# Fitting a minibinder to an ArsR family regulator

Arginine is a demanding neighbour: its charged tip seeks acids or backbone oxygens, while its stem can lie against nonpolar groups. This site on an ArsR family transcriptional regulator from Micromonosporaceae mixes several arginines with aromatic and aliphatic side chains, so a binder must negotiate both charge and shape.

The target sequence: MGPRHWAVLSVLAEHGVLHTGQVTTLLFGSRPAAARHLGALARAGLVWRFVHDDDPRHVAYYELSAAGAQALTARLREAGRAVPVALGRPGRGEFVVNEFFVGLAAHAGKDPRCQLFRWRRALEAAALLREHGVAEVRPSAYGVWIEGGRAVRFVLHVEHTAGAGALSGLAAPPQADVLLGGYRRAPRGVPVAAVLVLCPSVEREIEVRRGVAAAPLPVTVGTATLDRLFDASSAAEAIWAVTGAEGLRRLAEVGR

The starting 64-residue minibinder: MKFSAEEAIEFAKNADALYQVLKPEEAKELFEEVLKILKENGLEDMYNNLVSFLKENGIEVKID

In silico complex, binder last:
């Protein structure tokens, strides 16, 4: 087991189910190298490989096995690390969150000034915030993005499309105060420069922006729509609306 | 240990994931070699980012 085999187990423990392309983008320079590492882990019983029955492309997905979680736990203890909350609670991952961060990693693969420095899923993000006195928020993830020597520490909130079909307005999303109110009393030293909200629609983004303007928070709030994110090459591009800004900002520009 | 320039780039970009699974002495040895290779190849931005990462995590490395 080399360092990259352990890193694969760590990313799967943190982010749940990932396919070969996502693992390649996150941890490897080539797909064959990723496939060899994933194959070795699968043969050792440390990860499960599966294909969705209805996927015409037969994309291979991987998740941490119970044996893989036990091996990783032992390794983290040998390294003197705290065992993350997420390790004992393997998740399926959230599609939008995974695409957000894998997109940043891909951007960094093409631009040496850029790096996805850190990515933590919802459980770890919430734990980090609680350790720093920020409670009563439901983050989707925590991240650190580096561009041109600037580090942006951010919390991501992904809002889901309402399940009520095409009807709008009747299932109005919560006010910004309910969504983000826990940040109102963020103490000094909390490692968050920006709170990012991915909105399912332009109408919802307008509602969030109005709420932030009416009741400003001690952190910078950047918003984007899911469409704007997926139309861009990555979340690093200028897709973020910020109060007082005349145009959309790059991720690196959101938190000061 | 010895790495190609391509491997050093990959390790630098994945420093957070590697750090979590490496013992402190393993991390120091790995990242000192990575920093050396990045400097030899003129990869200044990646070098500086890795130095900042190591300082944040309290990993003392020899910087030439």
């Amino acid at each position: 087991m080399g360092p990259r085999h352990w890193a694969v187990l760590s990313v799967l423990a943190e982010h749940g189910v990932l396919h070969t392309g996502q693992v390649t983008t996150l941890l490897f320079g080539s797909r064959p190298a990723a496939a060899r590492h994933l194959g070795a882990l699968a043969r050792a019983g440390l990860v499960w490989r599966f294909v969705h029955d209805d996927d015409p492309r037969h994309v291979a997905y991987y998740e941490l096995s119970a044996a893989g979680a036990q091996a990783l736990t032992a390794r983290l203890r040998e390294a003197g690390r705290a065992v993350p909350v997420a390790l004992g609670r393997p998740g399926r991952g959230e599609f939008v969150v995974n695409e957000f961060f894998v997109g940043l990693a891909a951007h960094a693969g093409k631009d040496p000034r850029c790096q996805l420095f850190r990515w933590r899923r919802a459980l770890e993000a919430a734990a980090l915030l609680r350790e720093h006195g920020v409670a009563e928020v439901r983050p989707s993830a925590y991240g650190v993005w580096i561009e041109g020597g600037r580090a942006v520490r951010f919390v991501l909130h992904v809002e889901h499309t309402a399940g009520a079909g095409a009807l709008s307005g009747l299932a109005a999303p919560p006010q910004a105060d309910v969504l983000l109110g826990g940040y109102r009393r963020a103490p000094r030293g909390v490692p968050v420069a920006a709170v990012l909200v991915l909105c399912p629609s332009v109408e919802r983004e307008i509602e969030v922006r109005r709420g932030v303007a009416a009741a400003p928070l001690p952190v910078t709030v950047g918003t984007a729509t899911l469409d704007r994110l997926f139309d861009a090459s990555s979340a690093a591009e200028a897709i973020w609306a910020v109060t007082g800004a005349e145009g959309l900002r790059r991720l690196a520009e959101v938190g000061r | 240990m010895k790495f190609s320039a391509e491997e050093a780039i990959e390790f630098a970009k994945n420093a957070d994931a590697l750090y979590q699974v490496l013992k402190p002495e393993e991390a120091k040895e790995l990242f000192e070699e990575v920093l050396k290779i990045l400097k030899e190849n003129g990869l200044e931005d990646m070098y500086n980012n890795l130095v900042s990462f190591l300082k944040e995590n309290g990993i003392e490395v020899k910087i030439d």

Every structure and outcome here is computed, not measured. Each variant is built on, and compared with, the best design so far, and every edit is in the binder.

## Helix 3 and the target's strands

Problem: What does Ser52Leu do in helix 3?

Solution: The modelled interface improves, and the edit is kept. Serine has no steady partner, whereas leucine just reaches the target's Ile146. The added nonpolar surface may help, though the contact is light and binder Lys13 loses a hydrogen bond to the backbone of target Ala108.

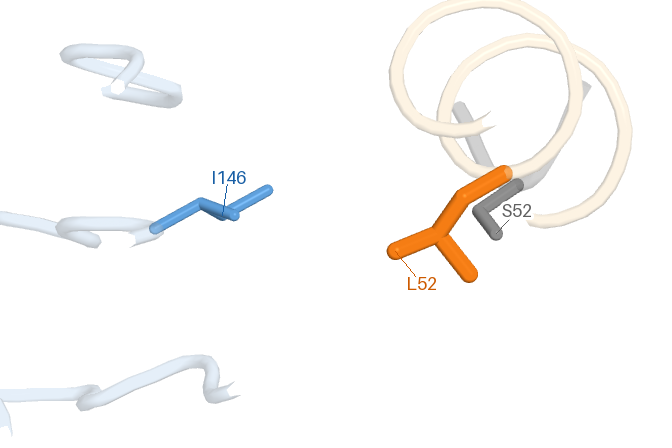
Ser52Leu beside Ile146, with the old side chain gray, the new one orange and target residues blue. Here and below, any dashes link polar atoms that lie close in one sampled model; the description keeps to bonds found in a majority of the models.

Problem: How does Asn49Asp fare, one turn away?

Solution: It is predicted to bind far worse, with no reliable pose. Asparagine rests against the target's Ile146. Aspartate is similar in size, so the likely cost is placing a charge beside a nonpolar group.

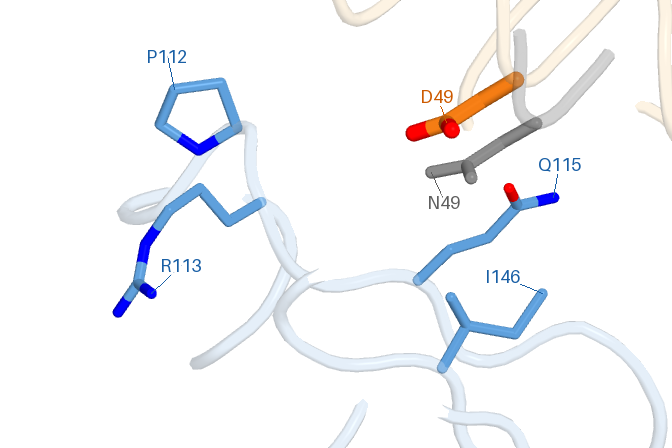
Asn49Asp with target Pro112, Arg113, Gln115 and Ile146.

Problem: What about Phe53Met in the same helix?

Solution: The edit is predicted to be harmless, but brings no gain and is not kept. Methionine preserves the contact with target Phe117 and also reaches Ile146, suggesting that a flexible nonpolar chain can replace the ring.

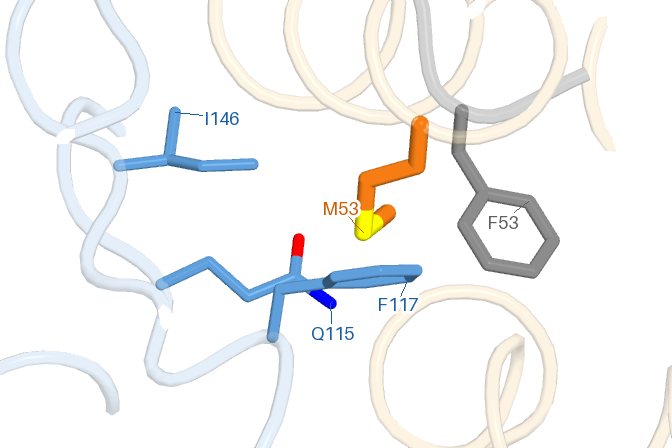
Phe53Met with target Gln115, Phe117 and Ile146.

## The loop, helix 2 and helix 3

Problem: What follows from Lys23Leu, in the loop after helix 1?

Solution: The modelled interaction holds steady, and lysine stays. Leucine lies against target Glu78, as lysine does, and adds Ala79, while binder Leu22 loses its backbone hydrogen bond to target Arg81. The positive charge seems dispensable.

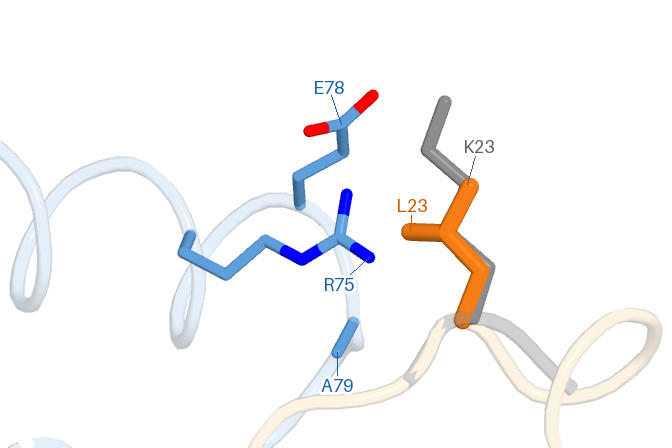
Lys23Leu with target Arg75, Glu78 and Ala79.

Problem: What happens when Lys23Glu is paired with Glu56Lys in helix 3?

Solution: The modelled interface deteriorates. Glu23 sits near the target's acidic Glu78, and Lys56 trades a salt bridge with target Arg153 for a like-charge encounter. Either repulsion could be responsible.

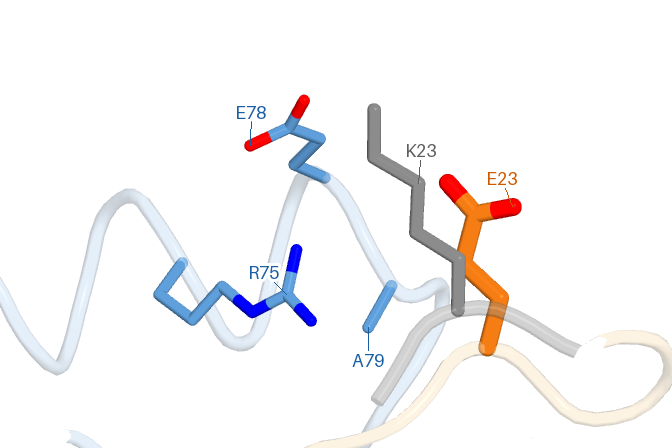
Lys23Glu with target Arg75, Glu78 and Ala79.

Problem: How does helix 2 respond to Glu26His?

Solution: The modelled interaction gets weaker. Glutamate forms a salt bridge with the target's Arg75, while histidine, usually uncharged, finds no lasting partner.

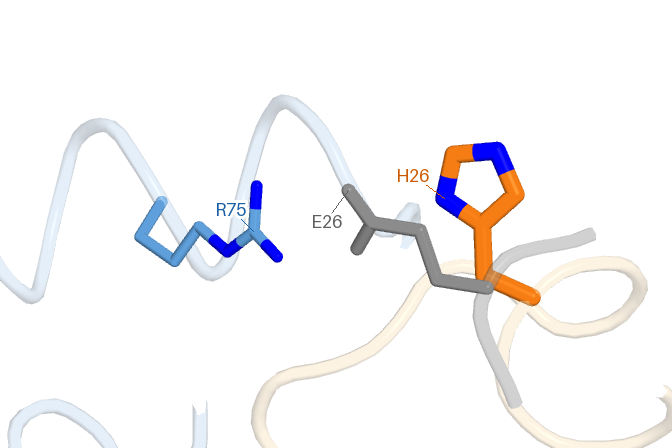
Glu26His with target Arg75.

Problem: What do Asp45Tyr and Asn49Leu do together in helix 3?

Solution: The pair is predicted to be very harmful, leaving the placement uncertain. Asp45 had a salt bridge with target Arg113, and Asn49 touched Ile146. Lost charge or added bulk could explain this, and neither edit is isolated.

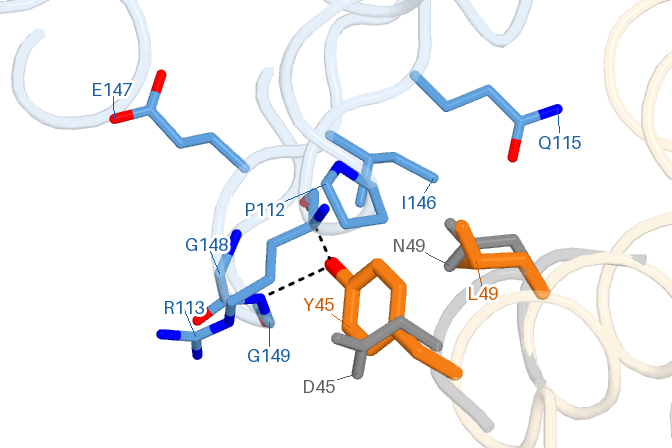
Asp45Tyr and Asn49Leu with target Pro112, Arg113, Gln115 and Ile146.

Problem: Back in helix 2, what does Glu26Leu do?

Solution: The variant is predicted to bind much worse and has no trustworthy pose. Like histidine, leucine cannot offer target Arg75 a negative charge, which points to that salt bridge as an anchor.

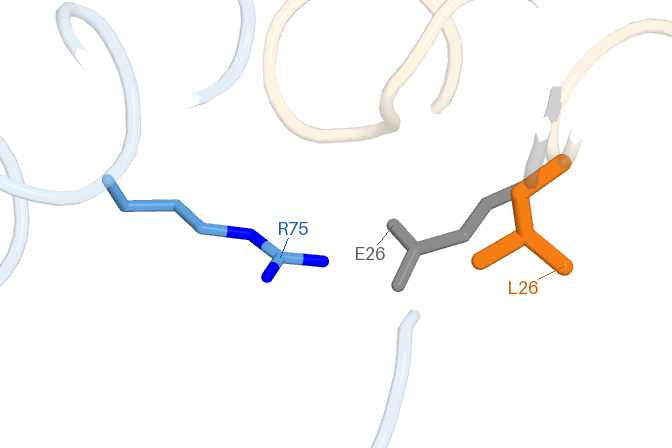
Glu26Leu with target Arg75.

## Along helix 1

Problem: How do Lys13Glu and Asp16Asn fare together?

Solution: The modelled interface deteriorates sharply, and no dependable pose emerges. Lys13 grazed the target around Ala108 and Gln115, while Asp16 paired with Arg120. Reversing one charge and neutralizing the other could each contribute.

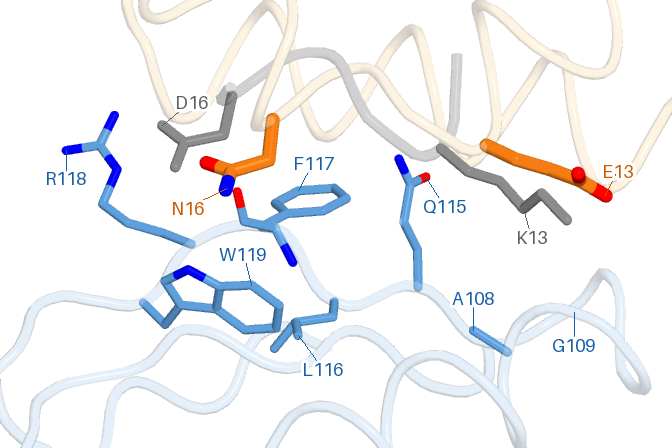
Lys13Glu and Asp16Asn with target Ala108, Gly109 and Gln115 through Trp119.

Problem: What is the effect of Val21Glu, at the end of this helix?

Solution: It is predicted to be very harmful, and the binder's position becomes uncertain. Valine nestles against target Trp6, and its backbone hydrogen-bonds to Arg75. A carboxylate probably suits that aromatic surface poorly, even with arginine nearby.

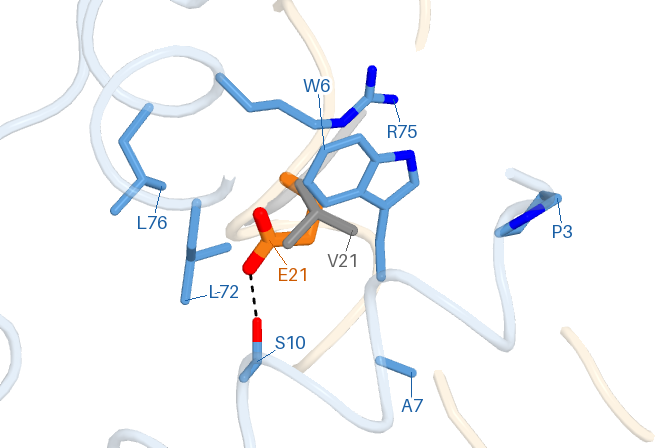
Val21Glu with target Pro3, Trp6, Leu72, Arg75 and Leu76.

Problem: And Leu18Ala, one turn earlier?

Solution: This variant is predicted to bind worse. Leucine covers the target's Pro3, and alanine, apparently too short, makes no steady contact.

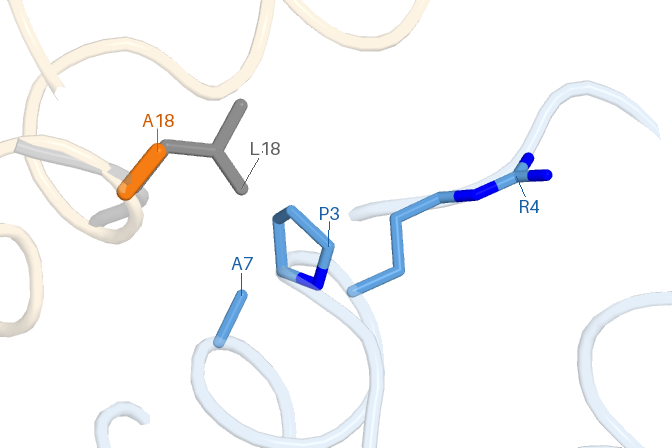
Leu18Ala with target Pro3, Arg4 and Ala7.

Problem: What does Gln20Lys do in the same stretch?

Solution: The modelled interaction gets much stronger, and the edit is carried forward. Glutamine only brushed the target, and lysine sits near the like charge of target Arg120, so its own contacts do not explain the gain. Shifts elsewhere may matter: binder Asp16 now lies against target Arg118 and hydrogen-bonds to the Trp119 backbone, and binder Leu52 meets target Phe117.

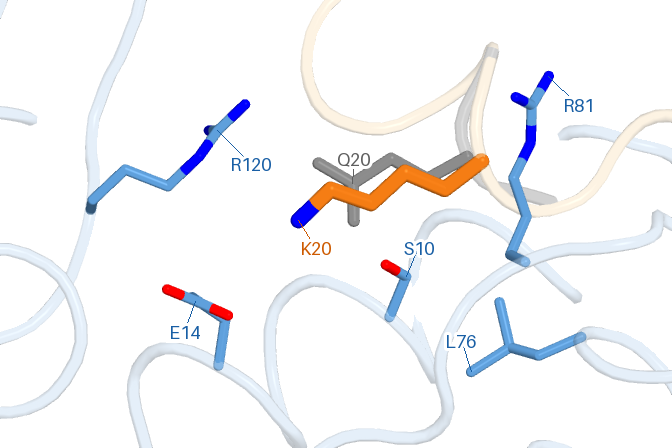
Gln20Lys with target Ser10, Glu14, Leu76, Arg81 and Arg120.

Problem: What comes of Glu10Gln with Asn14Ser?

Solution: The pair is predicted to be helpful, and both edits are kept. Gln10 retains the contacts with target Phe28 and Gly29 and adds a hydrogen bond to the Gly29 backbone, which an amide can donate. Ser14 still touches target Leu27 but loses asparagine's hydrogen bond to its backbone. Neither edit can take the credit alone.

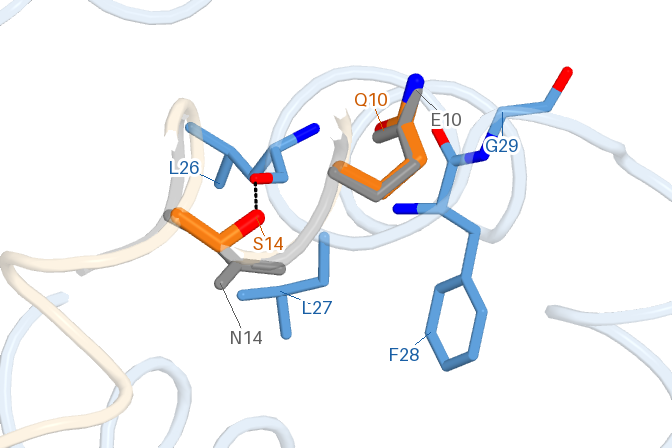
Glu10Gln and Asn14Ser with target Leu26 through Gly29.

## Around the target's Phe117, Arg118 and Glu78

Problem: How does Asn57Glu play out in helix 3?

Solution: The modelled interface is essentially unchanged, so asparagine stays. Its hydrogen bond to target Arg118 becomes a salt bridge, perhaps with the extra attraction offset by the cost of stripping water from the charges.

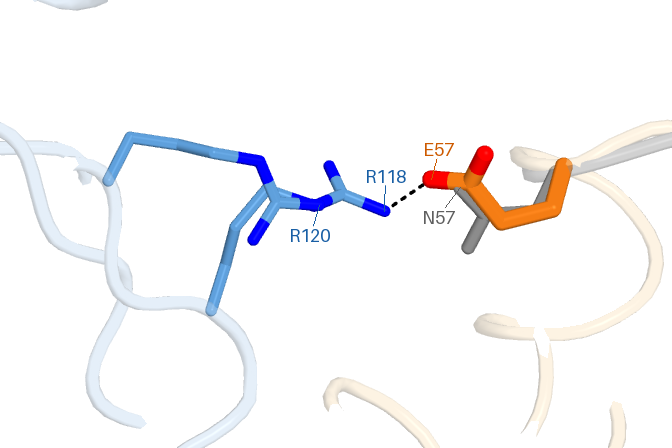
Asn57Glu with target Arg118 and Arg120.

Problem: What do Ser14Asn and Asp16Glu do to helix 1?

Solution: Together they are predicted to bind far worse. Asn14 regains its hydrogen bond to the backbone of target Leu27. Glu16 forms salt bridges with both Arg118 and Arg120, but loses aspartate's contact with Phe117 and its hydrogen bond to the Trp119 backbone. The longer acid may fit badly, though the edits are not separated.

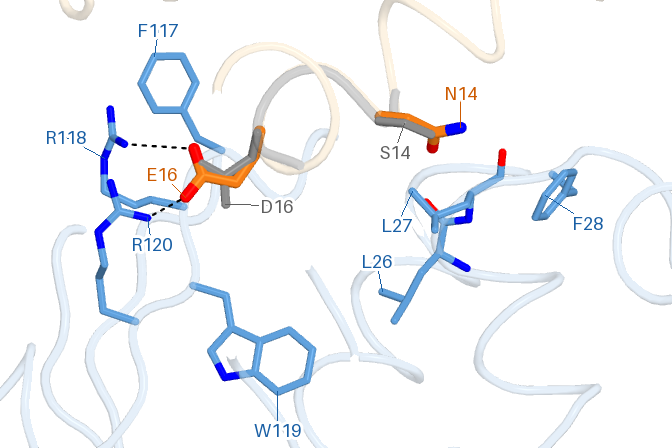
Ser14Asn and Asp16Glu with target Leu26 through Phe28 and Phe117 through Arg120.

Problem: What about Glu26Ser in helix 2 with Phe53Trp in helix 3?

Solution: The modelled interaction gets far weaker. Serine gives up the salt bridge to target Arg75, echoing the other edits at this position. Tryptophan still meets target Phe117, but binder Asp16 loses its hold on Phe117 and Trp119, so crowding may contribute too.

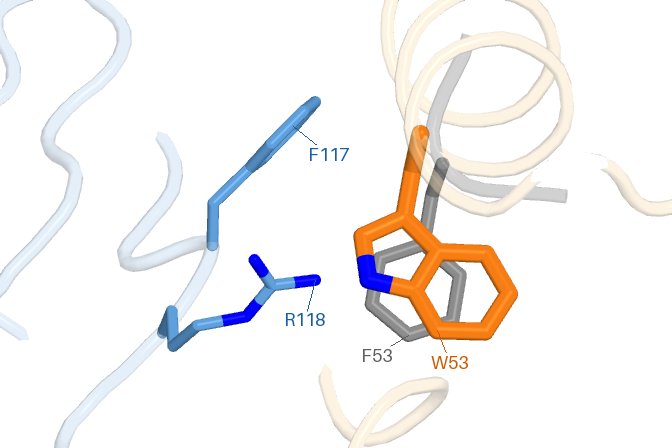
Phe53Trp with target Phe117 and Arg118.

Problem: How does the loop take Lys23Thr?

Solution: The edit is predicted to be harmless, with no advantage, and is not kept. Contact shifts from target Glu78 to Ala79, and binder Leu22 regains its backbone hydrogen bond to target Arg81. As with leucine, the position seems tolerant.

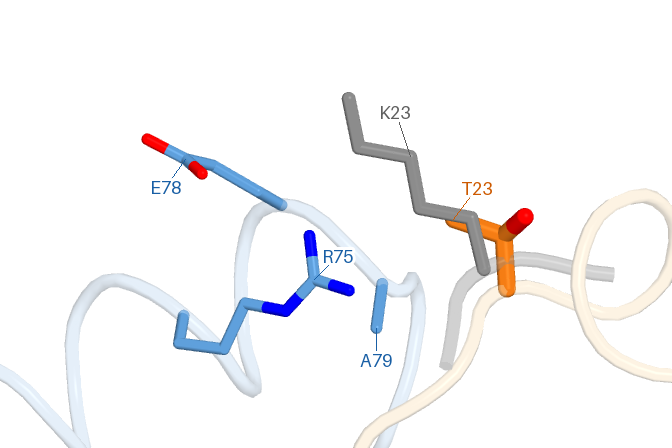
Lys23Thr with target Arg75, Glu78 and Ala79.

## The assembled interface

The overall best design carries Glu10Gln, Asn14Ser, Gln20Lys and Ser52Leu. It is predicted to bind far better than the start, with a confidently modelled interface. In this model, binder Lys20 forms a salt bridge with target Glu14, a possible reason why lysine suits that position.

Its sequence: MKFSAEEAIQFAKSADALYKVLKPEEAKELFEEVLKILKENGLEDMYNNLVLFLKENGIEVKID

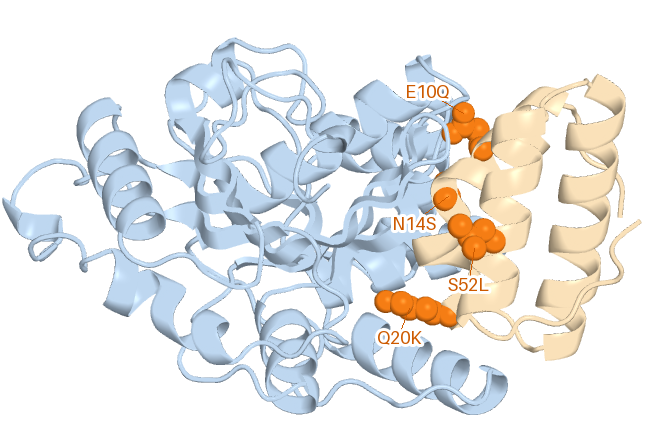
The whole final complex, with the target pale blue, the binder pale orange and the side chains that differ from the start as orange spheres.

## What this target wants

The predictions favor acids placed precisely against the target's arginines, most clearly binder Glu26 at Arg75. Asp16 at Arg120, Asp45 at Arg113 and Glu56 at Arg153 also look worth keeping, although each was changed only alongside another edit.

They also favor nonpolar cover: binder Leu18 on target Pro3, Val21 on Trp6, and Leu52 with phenylalanine or methionine at position 53 on Phe117. Helix 1 does best with Lys20 and the Gln10 and Ser14 pair, and helix 3 with a neutral Asn49 beside target Ile146. Binder position 23 accepts lysine, leucine or threonine, and position 57 asparagine or glutamate.

The models argue against acids at binder positions 21 and 49, shrinking Leu18, or removing the charge at position 26. Even on this arginine-rich surface, an extra salt bridge is no guarantee of better predicted binding.